Reading the interface of a minibinder for a tetraphosphatase

An arginine on a loop of the target lies at this site, with a nonpolar patch nearby and more arginines on neighbouring helices. The target is bis(5'-nucleosyl)-tetraphosphatase (symmetrical) from a Dehalococcoidia bacterium, possibly just one domain of it. Every structure here, and every gain, loss or tie in binding, is a computed estimate rather than a measurement.

Target sequence: MITLPCRVAERTASLPDELAAHLLRVRKLARKLAKRHGVDRDASELGAACHDLARHMKPEDLLEEAARLEIPVHPMERRVPIMLHGPVAARWLERDGEISDPRVIESVRYHTTGKSGMSDVSRVVFLADKLEPKKVKRRPNLKEVLQLAKVDIDTALLEYLNRHIVRRVERGDLLHPRMLEFRNELIVGFPENEVVSGQDMAVEQGVR

Starting binder: MTNEEFKKLEKEKVEEVRAKFPDLTPEERVQALKDVMSELHDVMIAAGFDFEEGMDHQKELYQLLDKVERENQ

Co-folded model of the target and the binder:
């Protein structure tokens, strides 16, 4: 377990007990998944430690804080302000100045929707947040996604996103376009019957 | 707290506020509903509900708020 930066530790200390416990479970899983897949363990654990620092904020306070921090607010986020807790926490971390690794900030900012081209650190944090032990206990079907995550990160991401999107559509809910773009990137990135030249595949998918 | 227990609490709180609507101005109705939403958010966080569960509840509450706001126009 890493030592948290001073401001991160202070923000964590003020969180409700259940939210602080959630962060700890996500840190542990993010570190395990990162180790398993050759992803930066310390960066993944730090992103996990920070991802929900604003999760307790009330919806109207998130809108006000986003405005104060000059965070662009998508129309869907204005209708579902709790989606802003990632961007708000990310901007706090930027202003605190303790974290220079852009993969850590990215993992916090986009942990709710994902983002096309996001790093493997961000992908690990995303999955760890969705698959930590208490969430799997509350939603046992996630155990299958956790088993996929132990084998291949992108396969688990696609399975999680497919299930999430189907559920949102069945409920008649709004879908964040960033999540759809990310899901489509995962589909395009799975080579099946494609003949591949080495230079055509040199396009980077991200930094580990 | 289970999702069923939370949904029961949410229903009770919303019904209590709606019962007061005849005695409230349009602006007071909107504020009363926002106050319920704020209270329920605190309950969800204290109970450890995850983001997906929060989105489910947030959607229903915001749809109701939108309806009340449109009725006030």
């Amino acid at each position: 377990m890493i030592t948290l930066p001073c401001r991160v530790a202070e923000r964590t200390a003020s969180l409700p007990d259940e939210l602080a416990a959630h962060l700890l479970r996500v840190r542990k899983l993010a570190r395990k998944l990162a180790k398993r897949h050759g992803v930066d363990r310390d960066a993944s654990e730090l992103g996990a430690a920070c991802h929900d620092l604003a999760r307790h904020m009330k919806p109207e306070d998130l809108l006000e804080e986003a405005a104060r921090l000059e965070i662009p607010v998508h129309p869907m986020e204005r209708r579902v302000p709790i989606m802003l807790h990632g961007p708000v926490a990310a901007r706090w971390l930027e202003r605190d100045g303790e974290i220079s690794d852009p993969r850590v900030i990215e993992s916090v900012r986009y942990h709710t929707t994902g983002k096309s081209g996001m790093s493997d650190v961000s992908r690990v944090v995303f999955l760890a947040d969705k698959l930590e032990p208490k969430k799997v206990k509350r939603r046992p079907n996630l155990k299958e996604v956790l088993q996929l995550a132990k084998v291949d990160i992108d396969t688990a991401l696609l399975e999680y996103l497919n299930r999430h999107i189907v559920r949102r559509v069945e409920r008649g809910d709004l879908l964040h376009p960033r999540m759809l773009e990310f899901r489509n990137e995962l589909i395009v990135g799975f080579p099946e019957n494609e003949v591949v030249s080495g230079q055509d595949m040199a396009v980077e998918q991200g930094v580990r | 707290m289970t999702n069923e227990e939370f949904k029961k609490l949410e229903k009770e709180k919303v019904e209590e506020v709606r019962a007061k609507f005849p005695d409230l101005t349009p602006e007071e109705r909107v504020q009363a509903l926002k106050d319920v939403m704020s209270e329920l958010h605190d309950v969800m966080i204290a109970a450890g509900f995850d983001f997906e569960e929060g989105m489910d509840h947030q959607k229903e509450l915001y749809q109701l708020l939108d309806k009340v706001e449109r009725e006030n126009q």

That loop arginine is the target's R55. The binder has 73 residues and meets the target through its second and third helices and the loop between them. Edits always belong to the binder, and the residues they touch belong to the target. Each mutant is built on, and compared with, the current lead, initially the starting design.

What does A47R do in the second helix, where alanine only grazes the target's E18 and K134? It is predicted to leave binding about the same. Arginine makes no firmer contact, suggesting that this position lies at the margin of the interface.

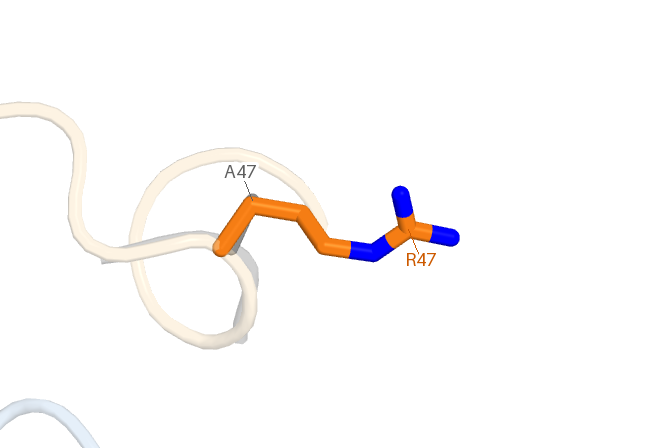
A47R, with no target residue near enough to draw; close-ups show old side chains in gray, new ones in orange and target residues in blue. In every panel, a dashed line is a polar contact in that particular model; the description keeps to bonds found in a majority of the models.

How does E53W fare, given that this third-helix glutamate forms a salt bridge with the target's R138? The edit is predicted to diminish binding. Tryptophan merely brushes R139, so a charge pair is probably given up for little packing in return.

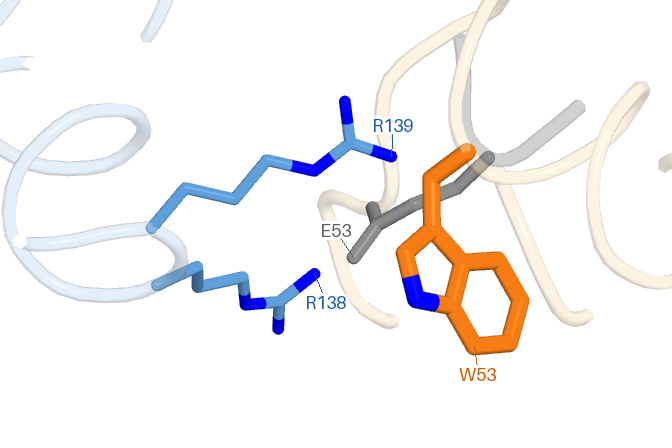
E53W with target R138 and R139.

What about I45L/F51M/M55W? Binder I45 rests on the target's P16, R55 and H56, F51 on I82, M83, H85 and T112, and M55 on R168. The combination is expected to hurt. Leucine loses P16, methionine keeps phenylalanine's partners, and tryptophan lies against M76, V80 and L174 instead of R168. Either lost contact could matter, but no edit can be singled out.

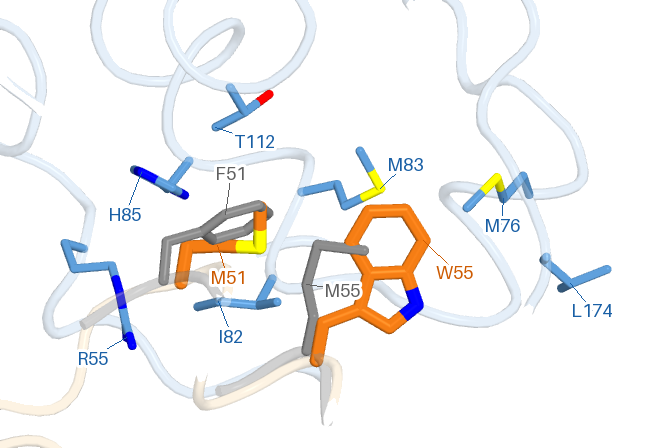
F51M and M55W with target residues including I82, H85 and L174.

Can the binder accommodate V36A/A47S/Q58Y? V36 has no lasting contact, A47 is marginal, and Q58 packs against the target's P59, V80 and I82. This mutant is predicted to diminish binding sharply. Tyrosine keeps only P59, and the binder shifts, breaking the salt bridges from its D42 to target K58 and its D50 to target R139. The displacement may explain the loss, though which edit causes it is unclear.

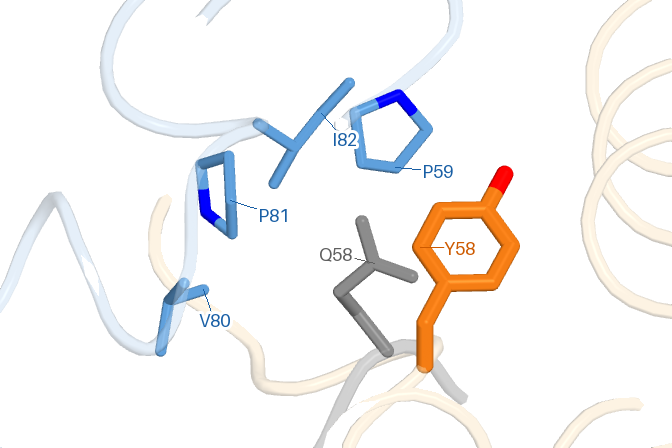
Q58Y with target P59, V80, P81 and I82.

What follows from I45Y/Y62D, which replaces the isoleucine beside target R55 and a tyrosine lying on target P59 and P81? The pair is predicted to be harmful. The binder docks differently, with Y45 against H164 and R168 and D62 paired with R138. Such distant new partners suggest that the original fit no longer holds.

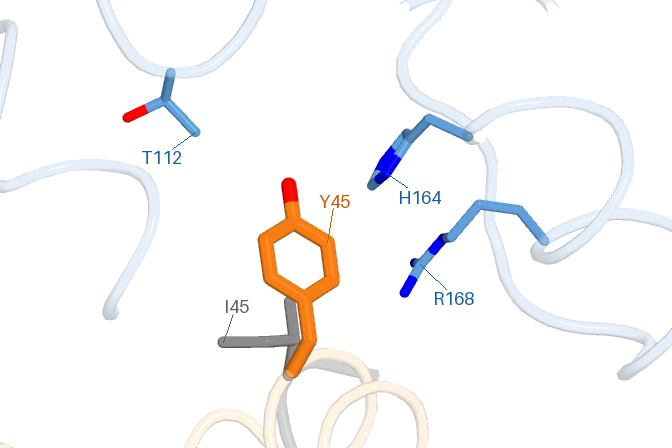
I45Y with target T112, H164 and R168, the old binder overlaid on the new pose.

Does Q58E alone matter, putting a charge on the side chain that touches target P59, V80 and I82? It is predicted to be harmless, with no gain either. Glutamate retains only I82, so glutamine's other contacts apparently contribute little.

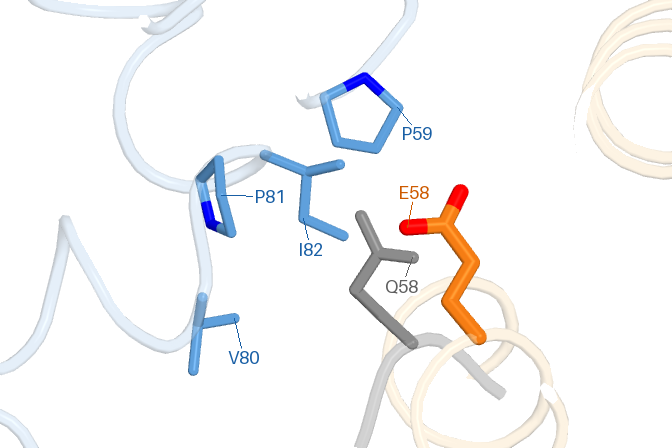
Q58E with target P59, V80, P81 and I82.

Where does F49D/E52N/K59H lead? F49, in the binder's loop, packs on target R138. E52 pairs with R139 and R167 and touches H164, while K59 pairs with D173 and hydrogen-bonds to the R171 backbone. The edits are expected to hurt badly. D49 gains a salt bridge to R138 and H59 hydrogen-bonds to R171 and D173, but N52 hardly reaches the target, and binder D50 loses R139. Weakened charge pairing across several positions is a plausible cause.

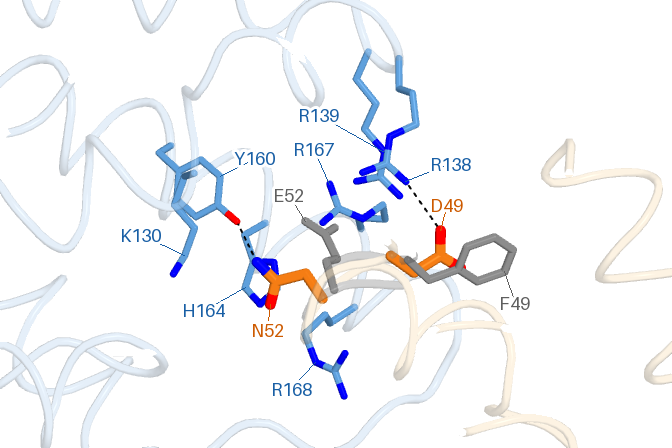
E52N and F49D with target residues including R138, R139 and R167.

How about F49N/E52W, again replacing the ring on target R138 and the acid between R139 and R167? Binding is predicted to diminish. Asparagine only skims R55 and R138, while tryptophan spreads over M83, T112, H164, R168 and M179. Binder D50 again loses R139, and the new packing seems not to repay these losses.

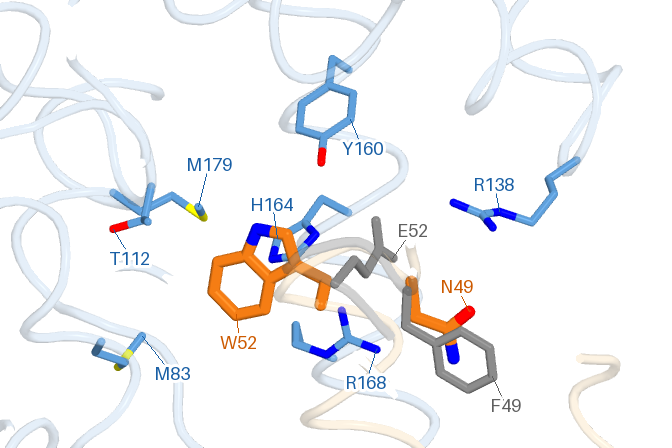
E52W and F49N with target residues including R138, H164 and R168.

What comes of A47G/E52L/E60R, which changes the marginal alanine, the same acid, and a binder glutamate paired with target R171? Predicted binding holds steady. Leucine packs on R139 and H164, glycine stays marginal, and R60 finds no stable partner. The salt bridges from positions 52 and 60 thus look dispensable here, perhaps because leucine's packing compensates.

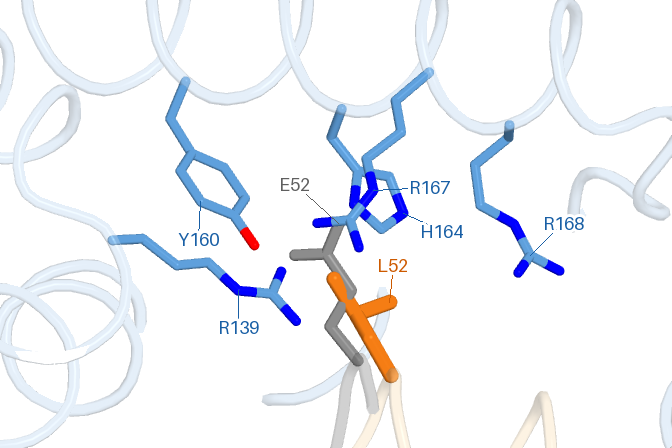
E52L with target residues including R139, H164 and R167.

What happens with I45R/F51N/E52Y, replacing the residues against target H56, I82 and H164, respectively? The set is predicted to be very harmful. No reliable bound arrangement emerges, so new contacts cannot be read. Making two nonpolar packing residues polar, one of them positive beside target R55, may be responsible.

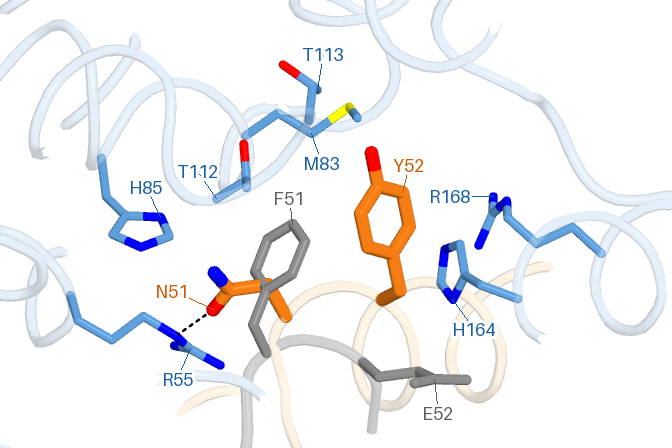
E52Y and F51N with target residues including H85, T112 and H164.

What is the effect of G54T, where a third-helix glycine scarcely touches target R55 and I82? This edit is predicted to boost binding, and the mutant becomes the current lead. Threonine hydrogen-bonds to R55 and packs against both residues. Its hydroxyl and methyl groups appear well matched to a small gap that is partly polar and partly nonpolar.

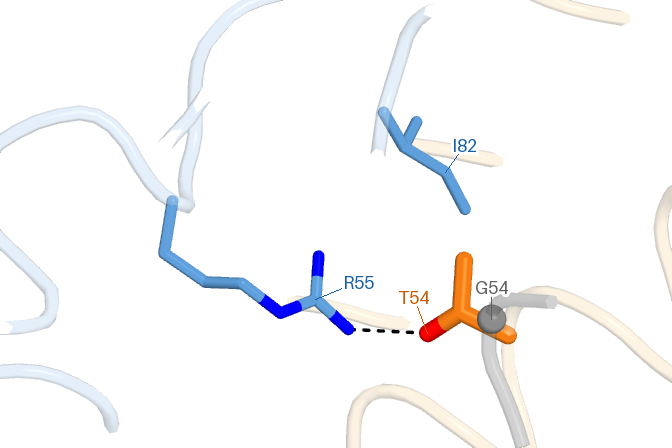
G54T with target R55 and I82.

How does the current lead respond to N3S/A47G/D56E? N3 grazes target R138, A47 remains peripheral, and D56 forms salt bridges with R167, R168 and R171. No real change in binding is predicted. Serine loses contact and glycine stays marginal, while the longer acid pairs with R167 and packs on R171, which seems to suffice.

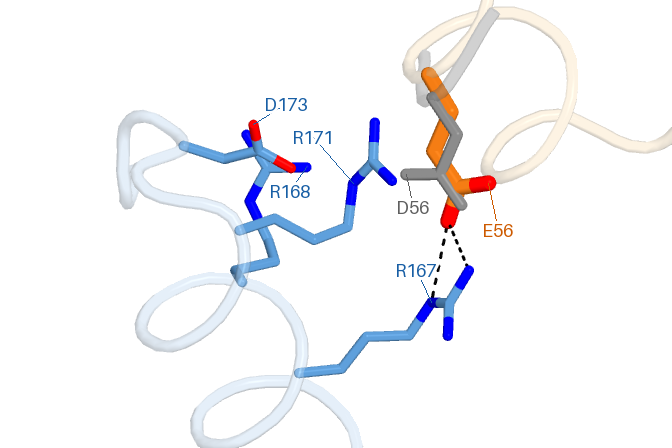
D56E with target R167, R168, R171 and D173.

Does K34H make a difference, at a second-helix lysine that only brushes the target's E60? It is predicted to be neutral. Histidine's contact is just as faint, so there is probably little to lose.

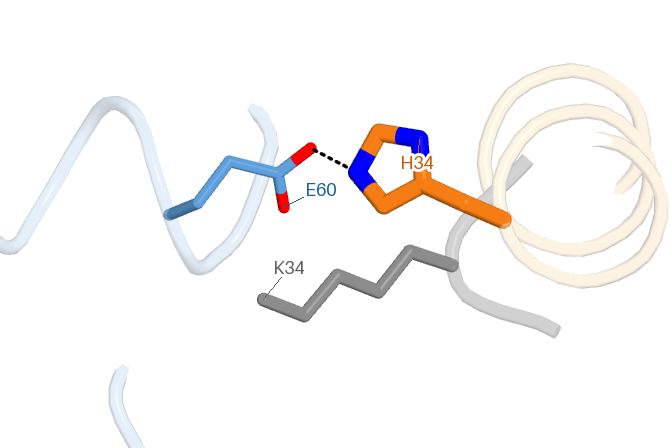
K34H with target E60.

And M55Q/E69K? In the current lead, binder M55 packs on target V80, I82 and R168, while E69 has no steady partner. Together the edits are expected to help, and both join G54T in the current lead. Glutamine keeps only V80, and lysine stays clear of the target. The contacts do not explain the gain, and neither edit is tested alone.

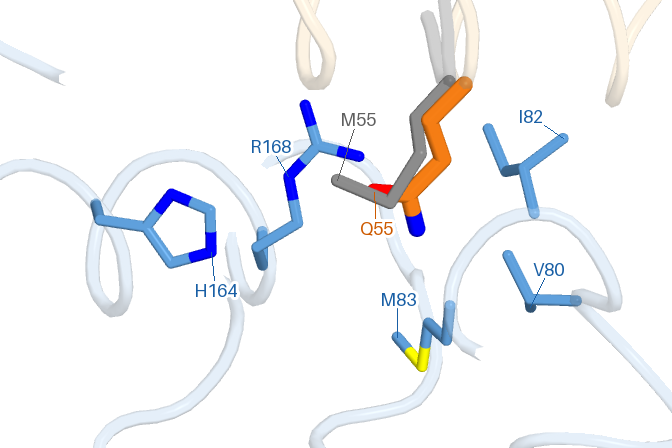
M55Q with target residues including V80, I82 and R168.

What does A46Q bring to a second-helix position that just reaches target E18? Binding is expected to stay much as it is. Glutamine touches E18 no more firmly, consistent with another position at the rim.

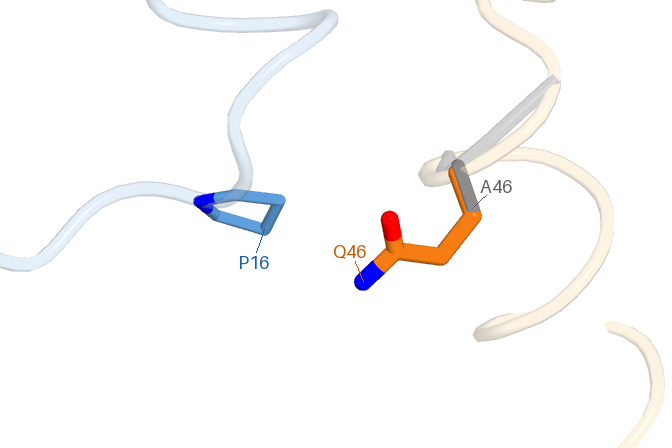
A46Q with target P16.

Where does T54M/Q55M/Q58E leave the design? T54 hydrogen-bonds to target R55 and packs on I82, Q55 touches V80, and Q58 now touches I82. The mutant is predicted to diminish binding. M54 makes only glancing contacts, although M55 regains I82 and E58 keeps it. Losing threonine's fit is a likely cause, but the return to methionine at 55 may also count.

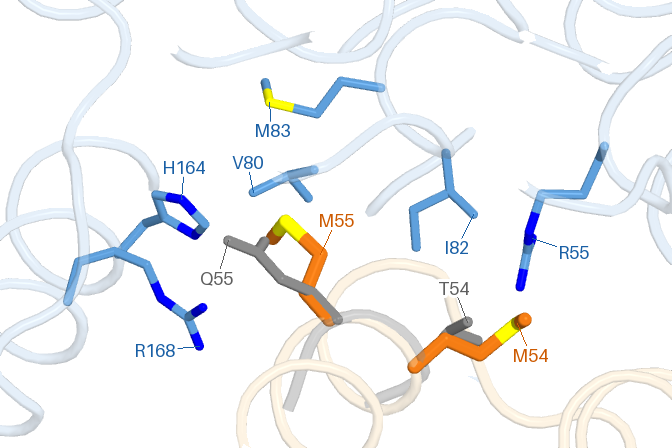
Q55M and T54M with target residues including R55, V80 and I82.

What of H41N, where a second-helix histidine hydrogen-bonds to the backbone of target H56 and M57 and packs on M57 and K58? It is predicted to be harmful. Asparagine keeps the H56 bond and K58 packing but loses M57, and binder S38 loses its hydrogen bond to K58. The larger ring probably helps seat this helix against the target's loop.

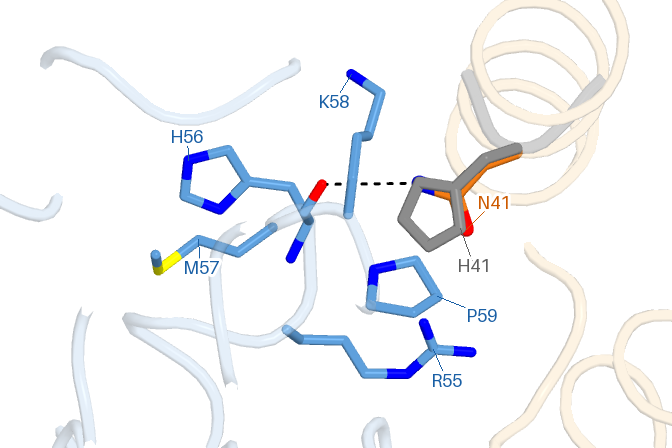
H41N with the target loop from R55 to P59.

How does F51L/E52D/Q58Y turn out? F51 sits on target I82, M83, H85 and T112, E52 now pairs with R139 and hydrogen-bonds to Y160 and H164, and Q58 touches I82. The combination is predicted to boost binding and becomes the current lead. Leucine trades M83 for R55, aspartate keeps R139 and H164 while adding a salt bridge and backbone hydrogen bond to R168, and tyrosine lies on P59. Smaller side chains at 51 and 52 may fit more closely, though the credit cannot be divided. Q58Y also appears in the earlier mutant that shifts, so its value may depend on its neighbours.

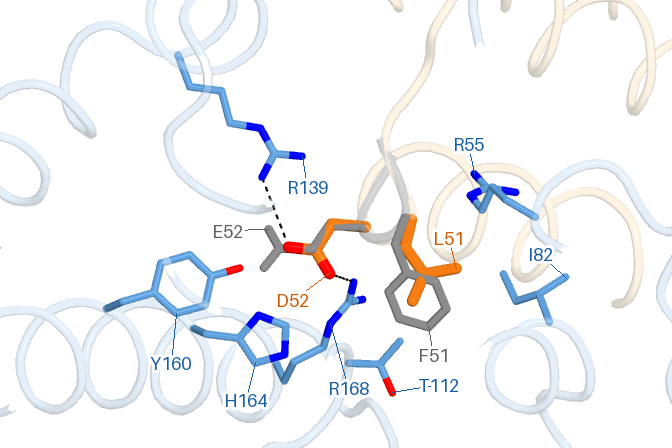
F51L and E52D with target residues including R55, R139 and R168.

This is the best design overall. It carries F51L/E52D/G54T/M55Q/Q58Y/E69K, has a confidently modelled interface, and is predicted to bind far better than the starting design.

Final binder: MTNEEFKKLEKEKVEEVRAKFPDLTPEERVQALKDVMSELHDVMIAAGFDLDETQDHYKELYQLLDKVKRENQ

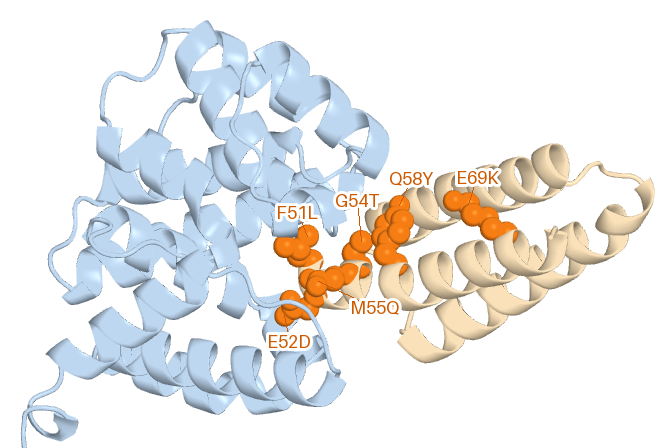
The final complex, with the target in pale blue, the binder in pale orange and the changed side chains as orange spheres.

For this target, the predictions favor a small hydrogen-bonding side chain at binder position 54, where threonine meets target R55 and I82, and histidine at 41 against the target's loop backbone. Along with an acid at 53 facing target R138, these are the preferences supported by single edits. Combined edits suggest keeping nonpolar packing at 45, 49 and 51, with isoleucine, phenylalanine and leucine. The best design also places acids at 50, 52 and 56 against the target's arginines, although leucine at 52 and glutamate at 56 are tolerated in combinations. Its glutamine at 55 and tyrosine at 58 rest on target V80 and P59, while binder positions 34, 46 and 47 look permissive.

The predictions argue against shrinking binder H41, trading E53 for a bulky ring and, less certainly, putting aromatics at 52 or polar side chains at 45, 49 and 51. They favor a close fit to the target's R55 loop, with acids facing the arginines beside it.